# Substitutions in a minibinder against bacterial cytochrome c

The target is a bacterial cytochrome c.

Target sequence: MIAARSMLFAAMLLIATSSLRADPRTDYLLHCSGCHLPDGTGHSPQVPTLHDVIGRLVAEPAGRSYIVRVPGASQVPIDDKRLTELVNWILTEFNSDTLPENFRLLTEREVKRARDEVLADPARYRAENFPDY

Starting minibinder sequence: SLEEAIIDYILLKIQVKIKKEQVKKYKKQGQKQLYEYFKIMLKYAKKYLKEAKEELIEEIKKELQ

Backbone model:
């Protein structure tokens, strides 16, 4: 009985320590909000809004990679797992009305690949490849 | 609220520091396009930091009334 109580207490401590991990909202506020603002609206046209349009972009494979290839995303100093969670949070938080009906979350592998393909001129790439957006 | 204003200000101070380090890194590495991109991002982060500081001061004044 004493041993079982000690194991339960140790298990609860392990659960508590795992919950100290940074969440995507905190990563957004720490890395993105200074430019895109806490509500994702940005400073058009130099800092585009994160609302609605990127939810439409991710219907296309090139759009899924584009949102990570922008330097403001690809260069955030966090690991691929945290960046994947951050980008998916931005999509669901600011784009719930425009995400495709069959939207699949970005995978860590997609994000890792896109981070290796940073866009030197993201505004030009967007205008050339997504002119209707 | 005062708590939200404190958190916003603190996180933005850290964000500005991170972006300053990124600007220095890209300049040192000769990565001109990333350097220019992050100079602009730093400019916007600094602007918002000033606004967050002003909001924090106003929230402190409300608490002292």
């Amino acid at each position: 009985m004493i041993a079982a109580r000690s194991m339960l207490f140790a298990a609860m401590l392990l659960i508590a320590t795992s919950s100290l991990r940074a969440d995507p909202r905190t990563d957004y506020l720490l890395h993105c909000s200074g430019c895109h603002l806490p509500d994702g609206t940005g400073h058009s046209p130099q800092v585009p809004t994160l609302h609605d349009v990127i939810g439409r972009l991710v219907a296309e494979p090139a759009g899924r990679s584009y949102i990570v290839r922008v330097p403001g995303a690809s260069q955030v100093p966090i690991d691929d797992k945290r960046l994947t969670e951050l980008v998916n949070w931005i999509l669901t938080e600011f784009n719930s009305d425009t995400l495709p009906e069959n939207f699949r979350l970005l995978t860590e592998r997609e994000v890792k690949r896109a981070r290796d393909e940073v866009l030197a001129d993201p505004a030009r790439y967007r205008a050339e490849n997504f002119p209707d957006y | 609220s005062l708590e939200e204003a404190i958190i916003d200000y603190i996180l933005l101070k850290i964000q500005v520091k991170i972006k300053k380090e990124q600007v220095k890194k890209y300049k040192k590495q000769g990565q001109k396009q990333l350097y220019e991109y992050f100079k602009i991002m730093l400019k916007y982060a600094k602007k918002y930091l000033k606004e967050a500081k002003e909001e924090l001061i106003e929230e402190i004044k409300k608490e002292l009334q």

All structures and binding effects described here are inferred by computation rather than measured.

## Tyr48Phe

This substitution removes the hydroxyl from Tyr48, which lies in the binder's second helix against target Gly34, Leu37 and Pro38. The variant is predicted to bind worse than the starting design, our baseline. Phe48 meets target Cys35, His43 and Val47 instead, while binder Ile14 and Gln15 stop packing against target Leu30. The hydroxyl may help orient the ring.

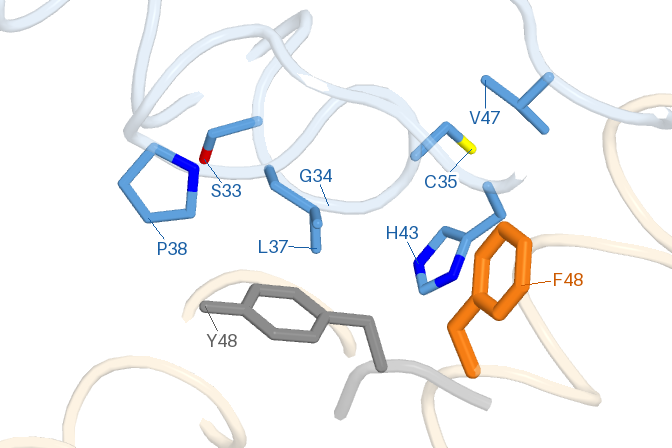
Tyr48Phe, with the old side chain gray, the new one orange and target residues, including Gly34, Leu37 and His43, blue. Throughout, dashed lines are the polar contacts of just the one model drawn; the text goes by what most predictions agree on, which may be fewer bonds.

## Gln15Asn/Lys19Arg/Gln31Glu

In the binder's first helix, Gln15 hydrogen-bonds to the target backbone at Leu29, Leu30 and Gly34, and Lys19 does so at His31. Binder Gln31, in a loop, has no steady target contact. The modelled interface deteriorates. Asn15 and Arg19 only graze the target, suggesting that similar chemistry is insufficient when side-chain reach changes.

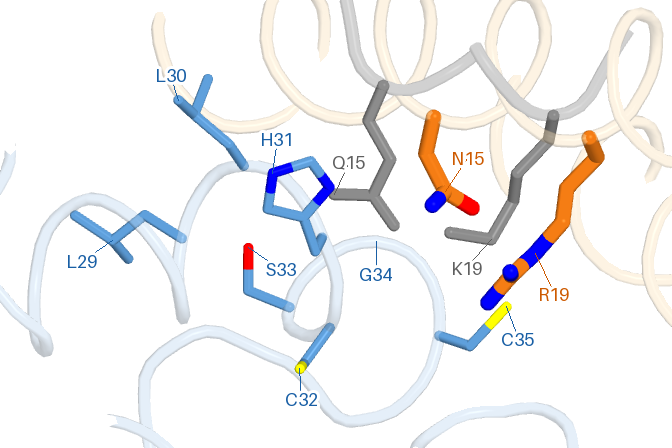
Gln15Asn and Lys19Arg beside target Leu29 through Cys35.

## Lys19Leu/Phe38Tyr/Met41Val

Binder Lys19 bonds to target His31; in the second helix, Phe38 rests on target Pro71 and Gln75, and Met41 on target Cys35. By the score, this variant is inferior. Tyr38 adds a hydrogen bond to the Pro71 backbone, but Leu19 and Val41 lose steady contact, which probably outweighs that gain.

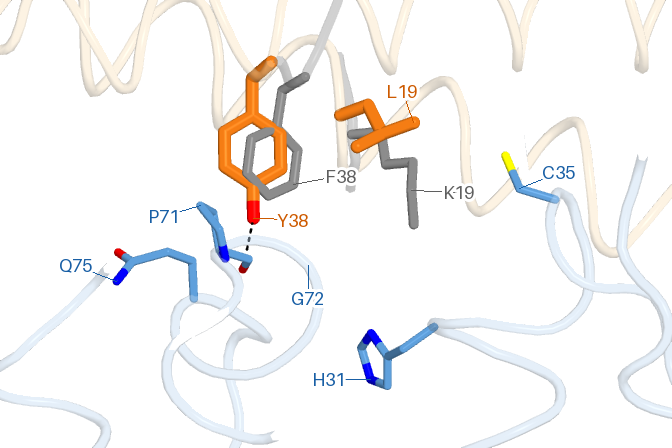
Phe38Tyr and Lys19Leu with target His31, Pro71 and Gln75.

## Phe38Leu

Here only the binder's ring against target Pro71 and Gln75 is replaced. Predicted binding worsens. Leu38 makes no lasting contact, and neighbouring Tyr37 loses its hold on target Gly72. Leucine is hydrophobic too, but apparently too small to fill the ring's place.

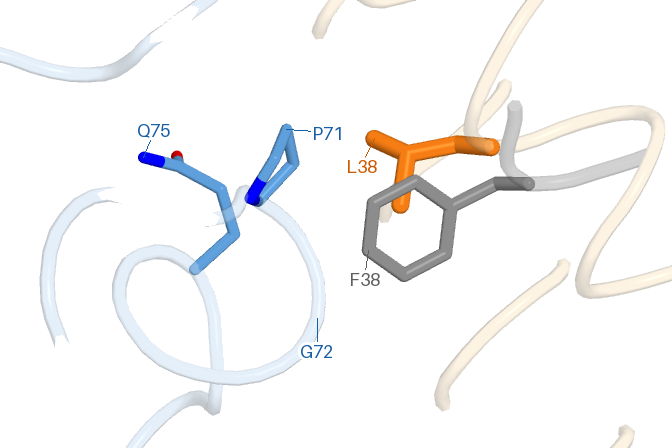
Phe38Leu with target Pro71, Gly72 and Gln75.

## Gln15Leu/Lys19Val/Gln22Tyr

All three original residues hydrogen-bond from the first helix to the target backbone, binder Gln22 doing so at Gln75. The variant is predicted to bind far worse. It cannot be placed reliably on the target, so its contacts are unknown. Losing backbone bonds is a plausible cause, since leucine and valine side chains cannot form them.

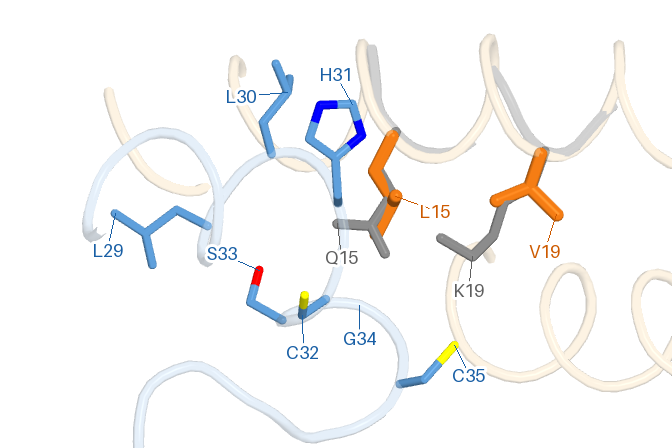
Gln15Leu and Lys19Val, laid onto the baseline pose, beside target Leu29 through Cys35.

## Leu12Lys

Leu12, in the binder's first helix, only brushes target Gly34. With lysine there, the modelled interface deteriorates. Lys12 packs against Gly34, but binder Gln15 loses its bonds to target Leu29 and Gly34 while gaining one to His31. The new contact seems to disturb a more valuable neighbour.

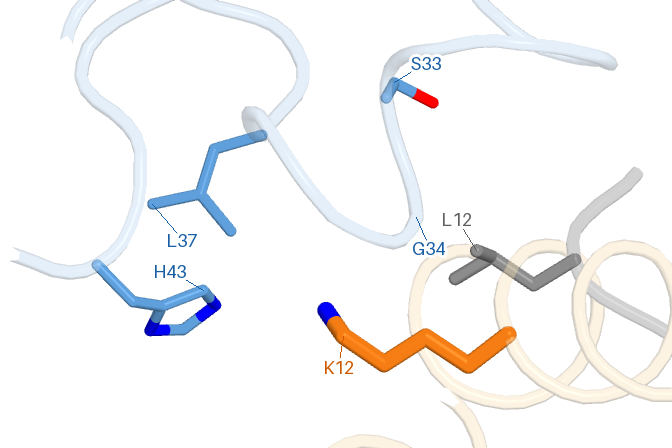
Leu12Lys near target Ser33, Gly34 and Leu37.

## Gln15Ser/Tyr48Ile

This pair shortens the binder's backbone-bonding Gln15 and replaces its ring on target Gly34, Leu37 and Pro38. The result is far inferior by the score. Ser15 bonds only to target Leu30, while Ile48 touches target Gly34, Leu37 and His43. Serine's short reach is a likely contributor, though the two effects cannot be separated.

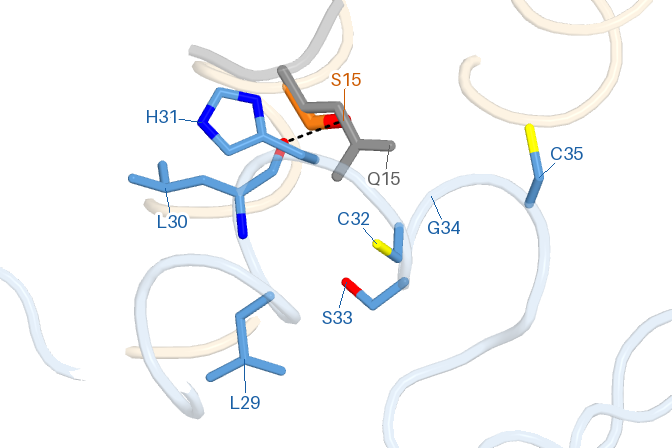
Gln15Ser with target Leu29, Leu30 and Gly34.

## Leu12Asn/Met41Phe/Tyr44Ser

Binder Leu12 grazes target Gly34, and Met41 touches target Cys35. Tyr44, in the second helix, lies against target Cys35, His43, Gln46 and Val47 and hydrogen-bonds to Gln46. Predicted binding becomes much worse. No dependable bound arrangement emerges, so crowding by Phe41 and loss of the Tyr44 ring remain conjectures.

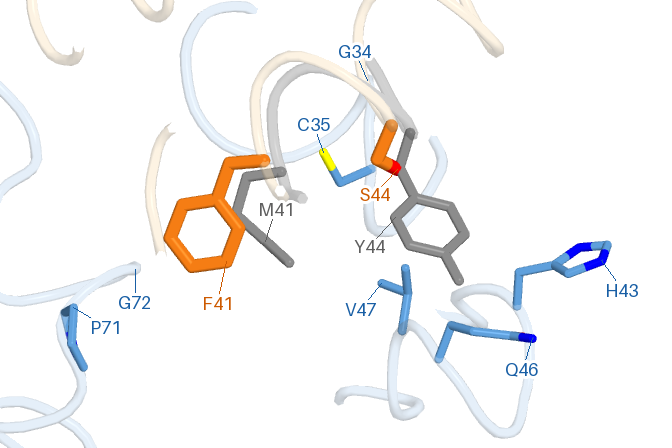
Tyr44Ser and Met41Phe with target Cys35, His43, Gln46 and Val47.

## Ile7Glu/Met41Ala

Ile7, early in the binder's first helix, has no steady target partner, whereas Met41 rests on target Cys35. This variant is predicted to bind better and becomes the baseline. Glu7 forms a salt bridge with target Arg25 and packs against Leu29. Ala41 scarcely reaches Cys35, and binder Ile18 gains contact with target Leu30. Pairing opposite charges is an attractive explanation, but the alanine may also contribute.

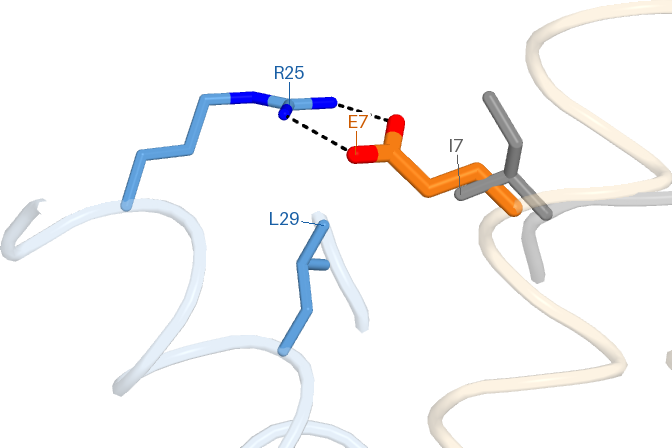
Ile7Glu with target Arg25 and Leu29.

## Gln15Ala/Tyr48Ser

In the new baseline, binder Gln15 retains its backbone bonds and Tyr48 touches target Gly34 and Leu37. When both shrink, the modelled interface deteriorates. Ser48 gains a hydrogen bond to the Gly34 backbone, but Ala15 merely touches target Leu30. Losing the glutamine's bonds probably costs more than serine returns.

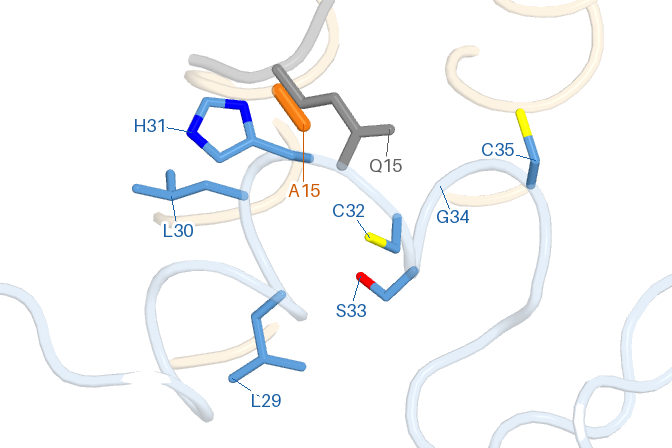
Gln15Ala with target Leu29, Leu30 and Gly34.

## Glu21Lys/Tyr26Trp/Tyr48Thr

In the binder's first helix, Glu21 lacks steady target contact and Tyr26 hydrogen-bonds to target Gln75. Binder Tyr48 lies on target Gly34 and Leu37. The variant is superior by the score, and all three substitutions enter the baseline. Lys21 stays out of contact, Trp26 packs against Gln75, and Thr48 keeps the tyrosine's partners while bonding to the Gly34 backbone. Threonine may suit this spot by offering both a hydroxyl and a methyl group, although its share is not isolated.

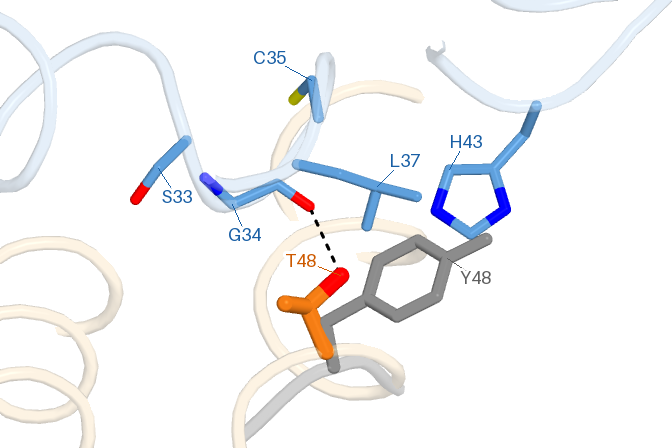
Tyr48Thr with target Gly34 and Leu37.

## Gln15Asn/Tyr44Phe

The binder's backbone-bonding Gln15 is shortened, and Tyr44, against target Cys35, His43, Gln46 and Val47, loses its hydroxyl. The modelled interface deteriorates sharply. Phe44 keeps the same partners, whereas Asn15 holds only target Leu30. This points toward the shorter amide, without excluding a role for the hydroxyl.

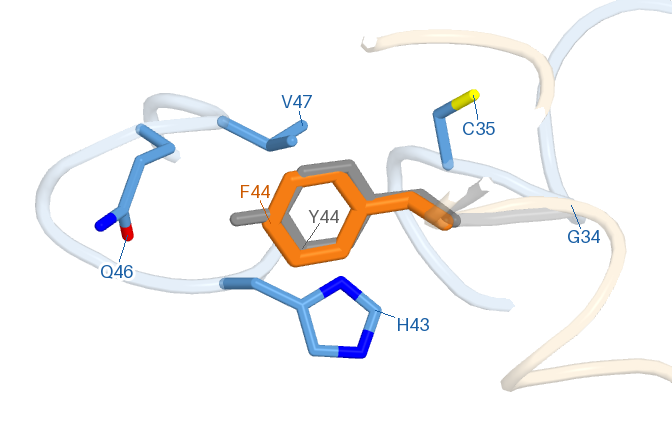
Tyr44Phe with target Cys35, His43, Gln46 and Val47.

## Lys19Met/Ala41Pro/Thr48Tyr

Binder Lys19 and Thr48 bond to the target backbone at His31 and Gly34 respectively, while Ala41 skims target Cys35. The variant is predicted to bind far worse. Met19 packs against Cys35 and Tyr48 against target Gly34 and Leu37, but both bonds vanish, as does the binder's Glu7 salt bridge. Pro41 still makes little contact and, lacking a backbone amide hydrogen, may distort the second helix.

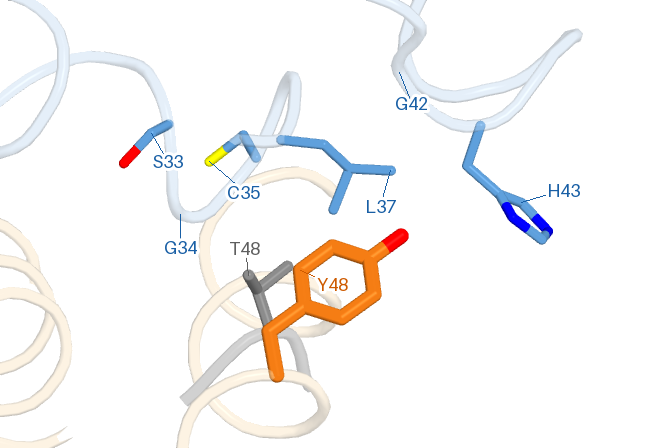
Thr48Tyr with target Gly34, Leu37 and His43.

## Asp8Glu

Asp8, in the binder's first helix, is at the limit of contact with target Leu29 and Pro38. With glutamate, the modelled interface improves, and Glu8 joins the baseline. It packs against Pro38. Because the charge is unchanged, the benefit probably comes from the reach of an extra methylene group.

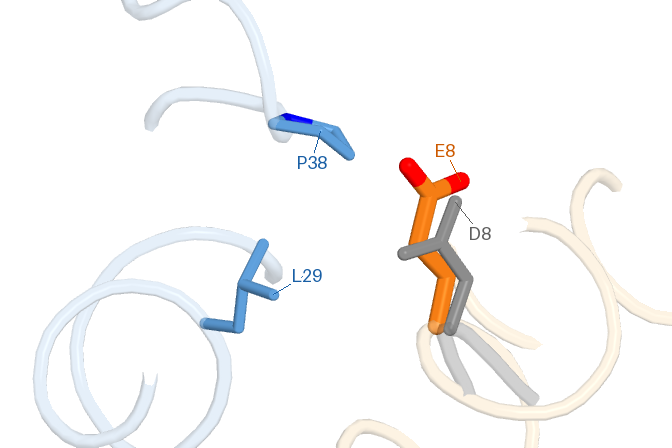
Asp8Glu with target Leu29 and Pro38.

## Thr48Trp

Binder Thr48 touches target Gly34 and Leu37 and bonds to the Gly34 backbone. Tryptophan is inferior by the score. It extends the packing to target Pro38 but forfeits the hydrogen bond, and binder Lys47 loses contact with target His43. The added surface apparently does not repay these losses.

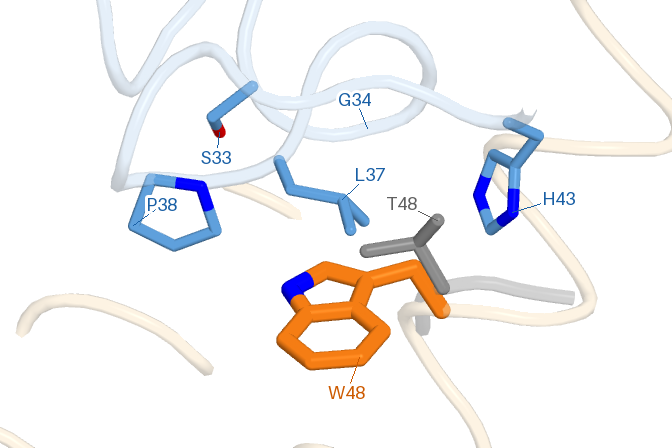
Thr48Trp with target Gly34, Leu37 and Pro38.

## Leu11Gln/Gln22Arg/Gln33Glu

In the first helix, Leu11 covers target Leu29 and Leu30, and Gln22 bonds to target Gln75; in the second, Gln33 touches target Ala120. Predicted binding is far worse. All three replacements keep the same partners, so the contacts do not explain the drop. One possibility is the cost of burying polar Gln11 against leucines.

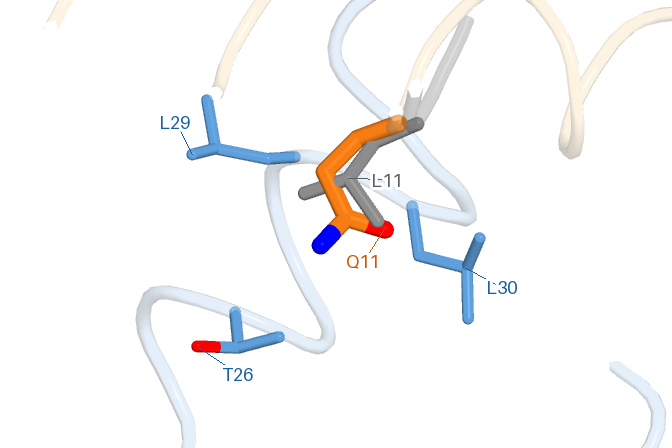
Leu11Gln with target Thr26, Leu29 and Leu30.

## Glu8Phe/Tyr44Arg

Binder Glu8 rests on target Pro38, and Tyr44 spans target Cys35, His43, Gln46 and Val47. The variant is predicted to bind about equally well, and the baseline stays. Phe8 still meets Pro38, while Arg44 retains only Val47. Either the tyrosine's broad packing is dispensable or Phe8 compensates for its loss.

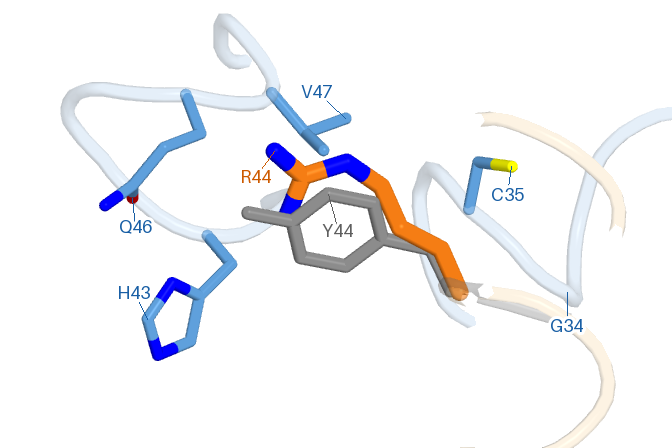
Tyr44Arg with target Cys35, His43, Gln46 and Val47.

## Gln15Asn/Trp26Tyr/Tyr44Ile

These substitutions replace the binder's backbone-bonding Gln15, its Trp26 on target Gln75, and its broadly packed Tyr44. By the score, the variant is greatly inferior and is not kept. Tyr26 hydrogen-bonds to Gln75, Ile44 keeps the tyrosine's target partners except His43, and Asn15 again holds only target Leu30. Insufficient reach at position 15 is a likely factor, though the other changes may matter.

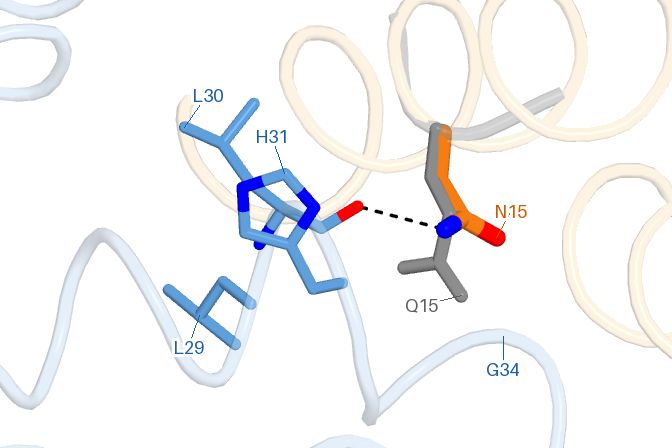
Gln15Asn, with the baseline binder laid onto the new pose, beside target Leu29, Leu30, His31 and Gly34.

## The resulting design and what the target favors

The best design is Ile7Glu/Asp8Glu/Glu21Lys/Tyr26Trp/Met41Ala/Tyr48Thr. It is predicted to bind far better than the starting design, and its interface is modelled with confidence.

Final sequence: SLEEAIEEYILLKIQVKIKKKQVKKWKKQGQKQLYEYFKIALKYAKKTLKEAKEELIEEIKKELQ

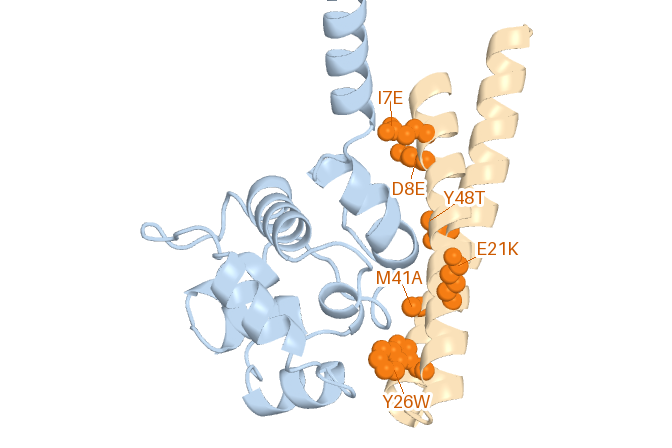
The final complex, with the target pale blue, the binder pale orange and side chains that differ from the start as orange spheres.

The predictions favor side chains that reach the target's backbone. Binder Gln15 appears central, bonding to target Leu29, Leu30 and Gly34: every variant replacing it fares worse, although none changes it alone. Binder Lys19, Gln22 and Thr48 add bonds to target His31, Gln75 and Gly34 respectively.

Around these bonds, the models favor nonpolar packing. Binder Leu11, Ile14 and Ile18 cover target Leu30, while the binder's aromatic Trp26, Tyr37 and Phe38 engage the target's Pro71–Gln75 stretch. Binder Tyr44 packs broadly but may be replaceable. The preferred design also has an acid at position 7 facing target Arg25, a side chain at 8 long enough to meet target Pro38, and alanine at 41. Of the retained substitutions, only Asp8Glu shows its predicted benefit in isolation.

The predictions argue against shortening binder Gln15, trading backbone hydrogen bonds for hydrophobic bulk, removing the ring at 38 or placing lysine at 12. More tentatively, they disfavor a polar residue at 11 and proline within the second helix.